A minibinder against the Cas2 endoribonuclease

A phenylalanine on a loop of the target lay against both the sheet and the helix of a 68-residue minibinder. That target was the CRISPR-associated endoribonuclease Cas2 from Planctomycetota. Every structure and outcome here was computed, and real binding may differ.

The target sequence: MSLRRQYLVSYDISDDKRRRKVFDFLRGQGDHAQFSVFFCQWNDRELVDARSELRSFIHQKEDQVLIVDLGRKPRALEACLEVLGKAYVASNRVFIV

The starting binder: MKEEKIFRAGGLIFRTVKVGDTYYLELTVDKNGERKTLVSESTDPREIARKAFLQVKKAAEFLFEEDQ

Predicted starting complex, target first:
């Protein structure tokens, strides 16, 4: 299996029903950052499947979904920290989100 | 009263602040030490969701500005 990469996913979908389908799908795939923005960790196969699912939910001319490849997933999310505190970055504390 | 939520991943920092009925969205993008912060605000939840999308779109432009 390919290593997983991080993807930033965001959408602009006007229809409430289509938007709910996309939201529910992405909520099961990754972390909800805010509103229409998600972070997902996918390998190549998972990305292909996710694109197929998303295409099936959206209107090809009215909706837009951005999938931004952020690169390989770091060993731990806290390893990408630019926070003030150092040791307190245990994942359960560092973001309080 | 001020409510704040921060989410961080992949060199991106999302900060949502709600003050009264107004949502403030901050997206900080760090590319090789160069940092930019995008700020948006709205009192309408639907409008703020669209502004969150537009912030992501602009952040992607910063990250891939050398693709041209």
């Amino acid at each position: 299996m390919s290593l997983r990469r991080q993807y930033l996913v965001s959408y602009d979908i006007s229809d409430d029903k289509r938007r709910r389908k996309v939201f529910d799908f992405l909520r099961g795939q990754g972390d909800h950052a805010q509103f229409s923005v998600f972070f997902c960790q996918w390998n190549d196969r998972e990305l292909v499947d996710a694109r197929s699912e998303l295409r099936s939910f959206i209107h090809q001319k009215e909706d837009q979904v951005l999938i931004v490849d952020l690169g390989r997933k770091p060993r731990a999310l806290e390893a990408c920290l630019e926070v003030l505190g150092k040791a307190y970055v245990a994942s359960n504390r560092v973001f309080i989100v | 009263m001020k409510e704040e939520k921060i989410f961080r991943a992949g060199g991106l920092i999302f900060r949502t602040v709600k003050v009264g009925d107004t949502y403030y969205l901050e997206l900080t993008v760090d590319k090789n030490g160069e940092r930019k912060t995008l700020v948006s605000e709205s009192t309408d939840p639907r409008e703020i969701a669209r502004k969150a999308f537009l912030q992501v779109k602009k952040a992607a432009e910063f990250l891939f500005e050398e693709d041209q």

The phenylalanine was F35, met by binder Y23, L25 and I48. The binder's strands also covered target F39, while its helix ran across target S10, D12, L66 and V68.

When F7Q, R35E and A60K were introduced into the starting design, predicted binding was greatly weakened. Binder F7 had rested on target A33 and F39, and binder A60 on target V68. Polar replacements may have spoiled either patch, but the variant had no reliable placement to inspect.

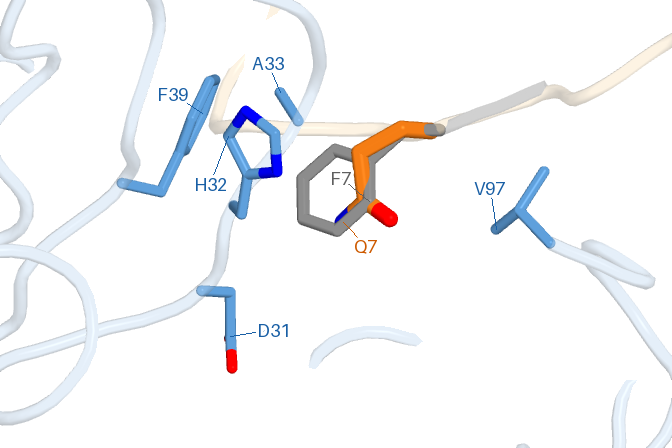
F7Q overlaid on the earlier pose near target A33 and F39, with the old side chain gray, the new one orange and target residues blue. Each close-up shows one of several predicted models, with close polar atoms joined by dashes; the description keeps to bonds found in a majority of the models.

R15E, R50M and F53L gave a much worse predicted binder, again without a dependable pose. On the helix, R50 had formed a salt bridge with target D12, and F53 had covered target S10, Y11, D12, Q64 and L66. Methionine could not supply that charge, and leucine lacked the flat ring.

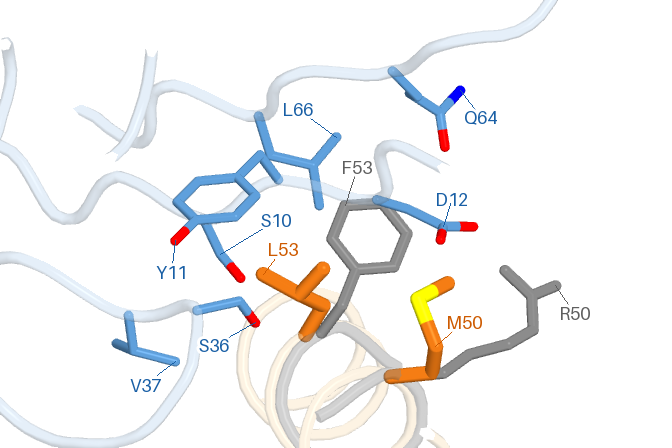
F53L and R50M overlaid on the earlier pose near target S10, D12 and Q64.

It seemed that L12I, A52L and Q55S left predicted affinity lower. Binder L12 had leaned on target F39, while A52 had just grazed target S10 and residues 34 to 37. Leucine may have crowded that spot, though the uncertain pose left this a guess.

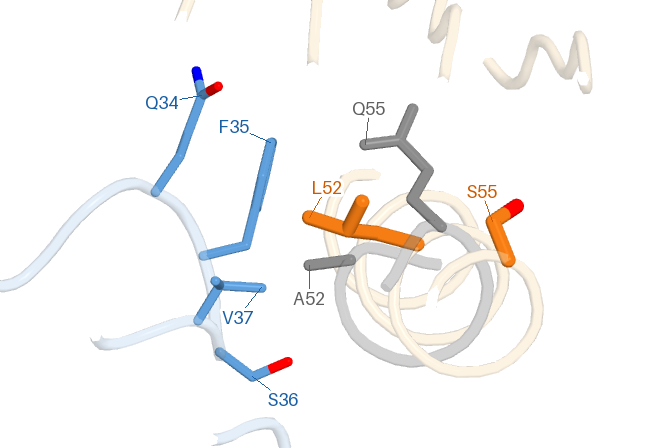
A52L and Q55S beside target Q34, F35, S36 and V37.

The R35H and F53L variant was expected to bind far less avidly than the starting design, and found no convincing pose. Binder R35 had made no lasting target contact, so suspicion fell on F53L.

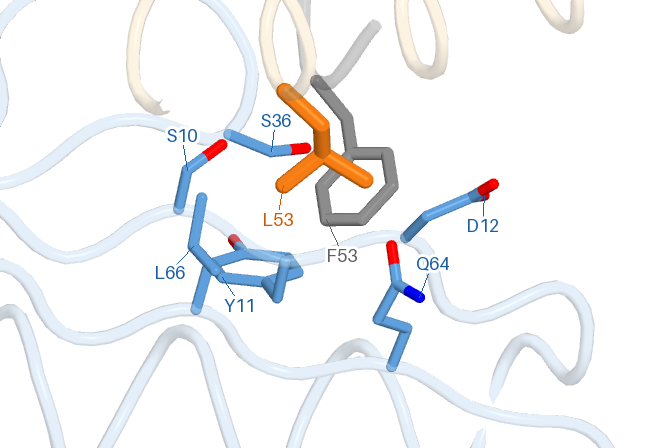
F53L beside target S10, Y11, D12 and Q64.

The K5P and F53V variant, set against the starting design, was modelled as a much weaker binder. Valine probably covered less of the target than the ring had, and proline may have disturbed the first strand, where K5 had brushed target A33. No trustworthy pose emerged.

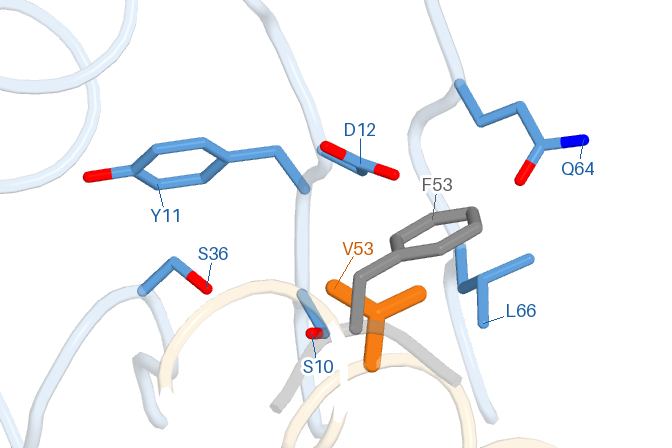
F53V beside target S10, D12 and L66.

The R35Y and F53D variant was predicted to show far weaker binding, with its placement unresolved. Aspartate would have brought a negative charge next to target D12, a plausible source of repulsion.

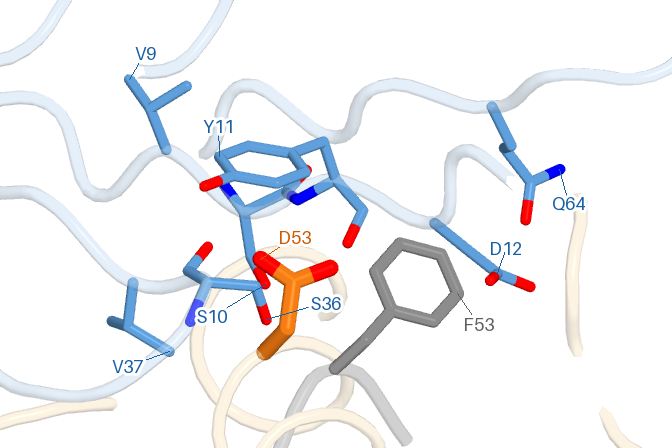
F53D overlaid on the earlier pose near target S10, D12 and Q64.

When A9L, L12T and L63F were introduced, computed binding was weakened. Binder A9 and L12 had both touched target F39, and L63 had skimmed target L70. Reshaping the cover over F39 may have hurt, but no firm pose confirmed it.

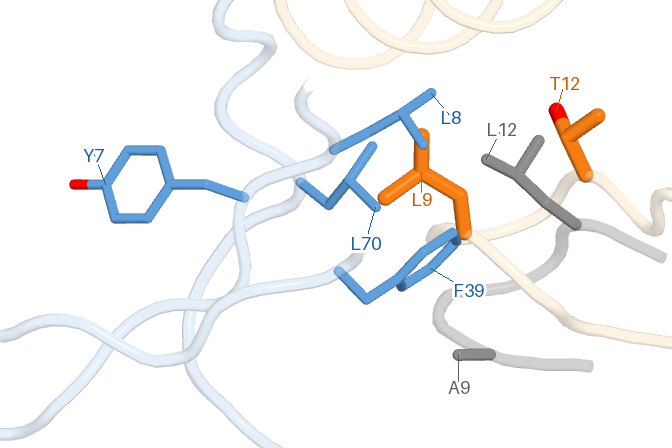
A9L and L12T overlaid on the earlier pose near target L8, F39 and L70.

R8Q with D30R brought essentially no change in predicted binding. The pose moved, and Q8 gave up the arginine's packing against target C80 and L81, suggesting that it was dispensable. Binder position 30 made no steady contact with either charge. The starting design was retained.

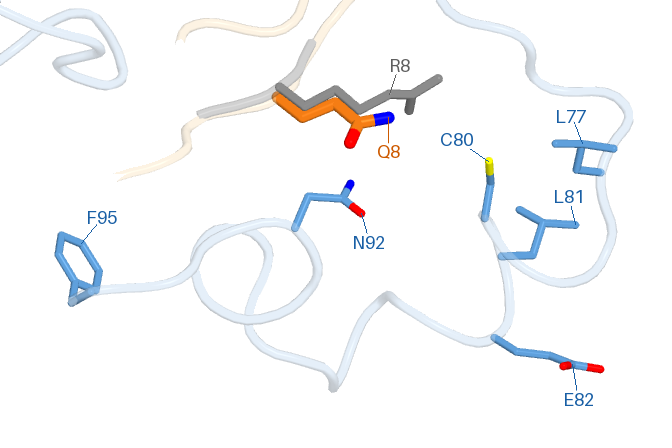
R8Q near target C80 and L81.

It appeared that F14M, D30E and F53N left predicted affinity about where it was. In a shifted pose, binder M14 kept target L8, Q34 and V37 but lost F39, and binder R50 lost its salt bridge. Binder N53, however, hydrogen-bonded to target S10, Q64 and the Y11 backbone. Those bonds may have offset the losses, suggesting that a neutral polar group suited this pocket. The starting design stayed in place.

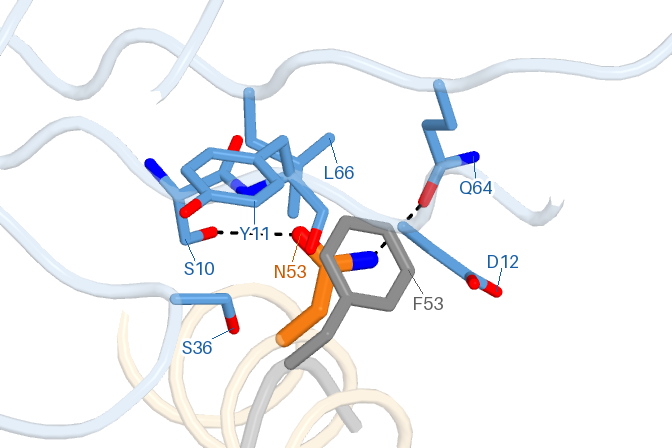
F53N among target S10, Y11, D12 and Q64.

The R46Q and Q55R variant was expected to bind less avidly than the starting design. Binder R46 had sat near the like charge of target R19, and glutamine removed that pairing while hardly touching the target. Binder R55 found no steady partner, and the pose shifted. These contacts did not explain the decline.

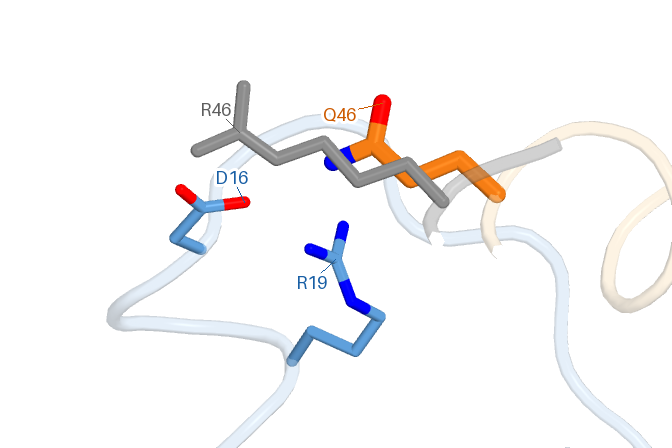
R46Q near target D16 and R19.

The G10S and F53H variant, set against the starting design, was a stronger predicted binder. Binder H53 retained the phenylalanine's packing and added hydrogen bonds to target S10, Q64 and the Y11 backbone, apparently combining the virtues of a ring and a polar group. The binder's own new S10, in a loop, settled against target F39 and L70. As the pose adjusted, binder E34 paired with target R93, and binder K36 met target F95. Both mutations were carried forward, with the credit undivided.

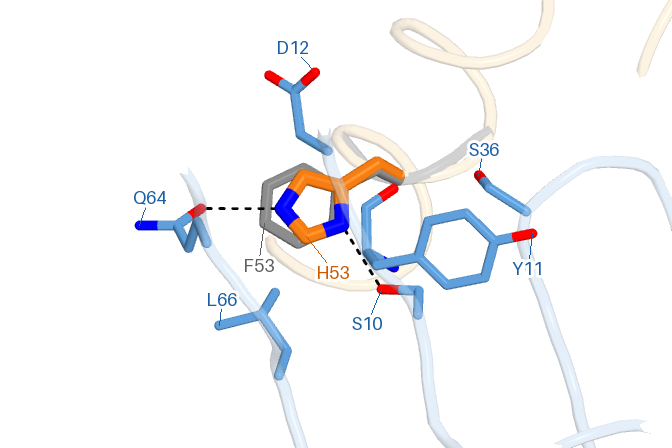
F53H superimposed among target S10, Y11, D12, Q64 and L66.

The F14Y and K36D variant was predicted to show much weaker binding than this new best design. At binder position 14, tyrosine kept target A33, Q34 and V37 but lost L8, perhaps because its hydroxyl suited that greasy surface poorly. Binder D36 lost target F95, and the bridge from binder E34 to target R93 disappeared.

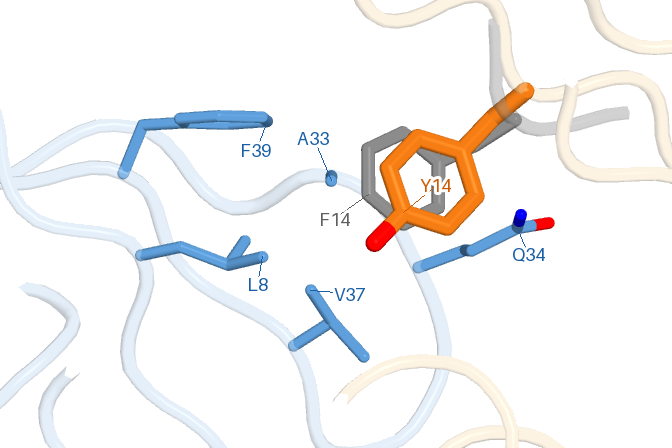
F14Y beside target L8, A33, Q34 and V37.

When F14Y, K36R and A60L were introduced into the best design so far, modelled binding was weakened. Binder Y14 again lost target L8, though it reached F39. Binder R36 had no steady contact, and L60 simply met target V68 as alanine had. Both tyrosine variants also changed K36, so the two positions could not be judged separately.

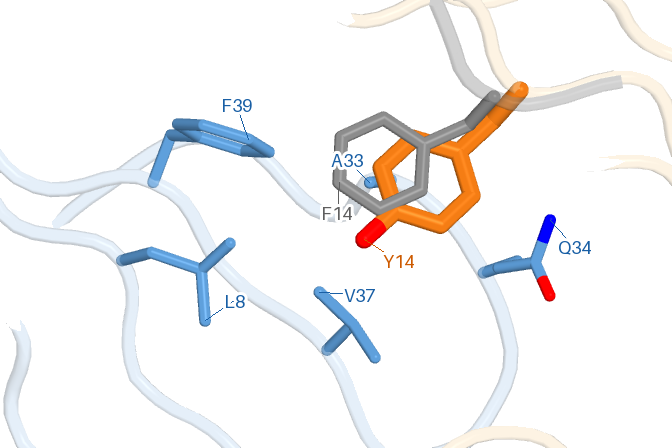
F14Y near target L8, V37 and F39.

F14L, Q55L and A60R made a far worse predicted binder, with no credible pose. Binder F14 had spanned target L8, A33, Q34 and V37, and Q55 had touched target V97. Arginine at binder position 60, like lysine earlier, may have been ill suited to hydrophobic target V68.

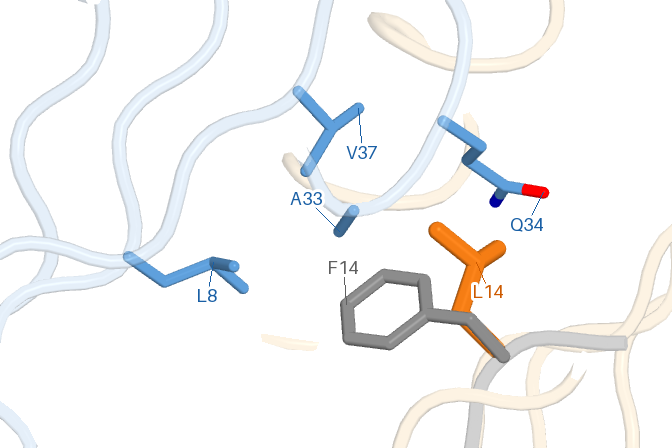
F14L overlaid on the earlier pose near target L8, A33, Q34 and V37.

It seemed that A9R and L25I left predicted affinity far higher. Binder R9 kept the contact with target F39 and added a salt bridge to target D31, a plausible use of arginine's long stem and charged tip. Binder I25 touched target Q34 as well as F35. The pose shifted, returning binder L12 and F14 to target F39, although the bridge to target R93 was lost. Both mutations were kept, and neither was tested alone.

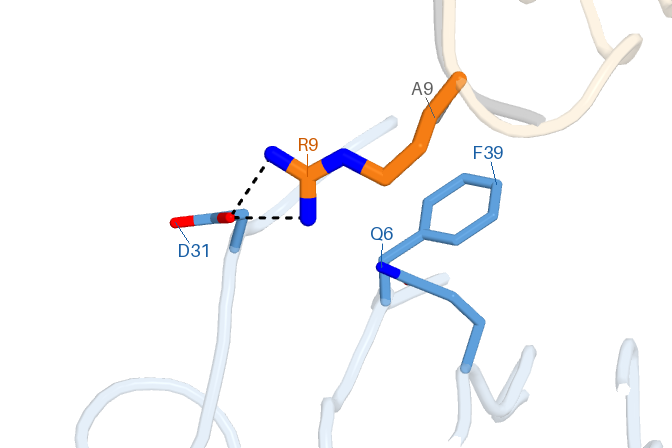
A9R superimposed beside target Q6, D31 and F39.

The A52S, K57I and E66N variant was expected to bind more avidly than the best design so far. Binder S52 hydrogen-bonded to the backbone of target S36, while binder A49 lost its bond to that residue. Binder I57 kept the lysine's contact with target L66 and added Y88, a pairing that probably suited a hydrophobic side chain. Binder N66 had no steady partner, but neighbouring D67 reached target P74 and R75. Binder F14 lost target L8, so that loss alone was unlikely to explain the tyrosine results. All three mutations were carried forward.

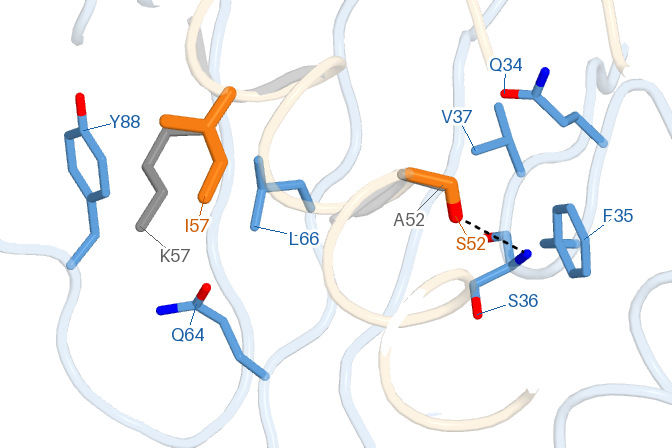
K57I and A52S near target S36, L66 and Y88.

That variant was the best overall, with a confidently modelled interface and predicted binding far stronger than at the start. It carried A9R, G10S, L25I, A52S, F53H, K57I and E66N.

The final binder: MKEEKIFRRSGLIFRTVKVGDTYYIELTVDKNGERKTLVSESTDPREIARKSHLQVIKAAEFLFENDQ

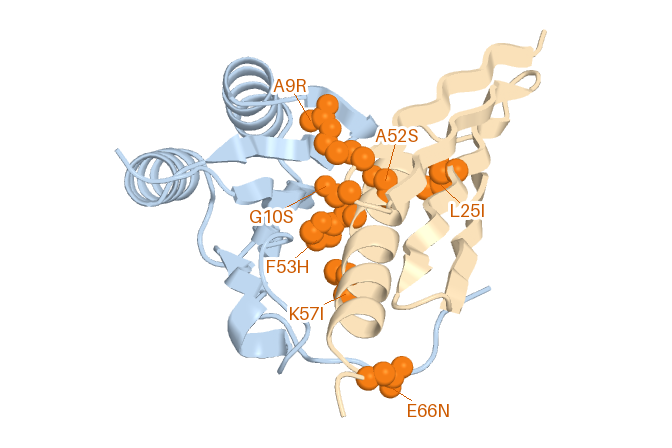
The whole final complex, with the target pale blue, the binder pale orange and side chains that differ from the start as orange spheres.

So what did this target want? Although mutations always came in groups, the predictions favored hydrophobic cover with well-placed polar groups. Binder F7, L12 and F14 covered target F39, while binder Y23, I25 and I48 surrounded target F35. Along the helix, V56, I57, A60 and F64 lay over target L8, L66, V68 and their neighbours.

Among the polar contacts, the predictions favored histidine at binder position 53, able both to pack and to bond with target S10, Q64 and the Y11 backbone. The best design also had arginines at binder positions 9 and 50, facing target D31 and D12, and a small hydrogen-bonding serine at 52 beside target S36.

The choices to avoid, judging by the variants that contained them, were leucine, valine or aspartate at binder position 53, tyrosine or leucine at 14, leucine at 52, and a long positive side chain at 60.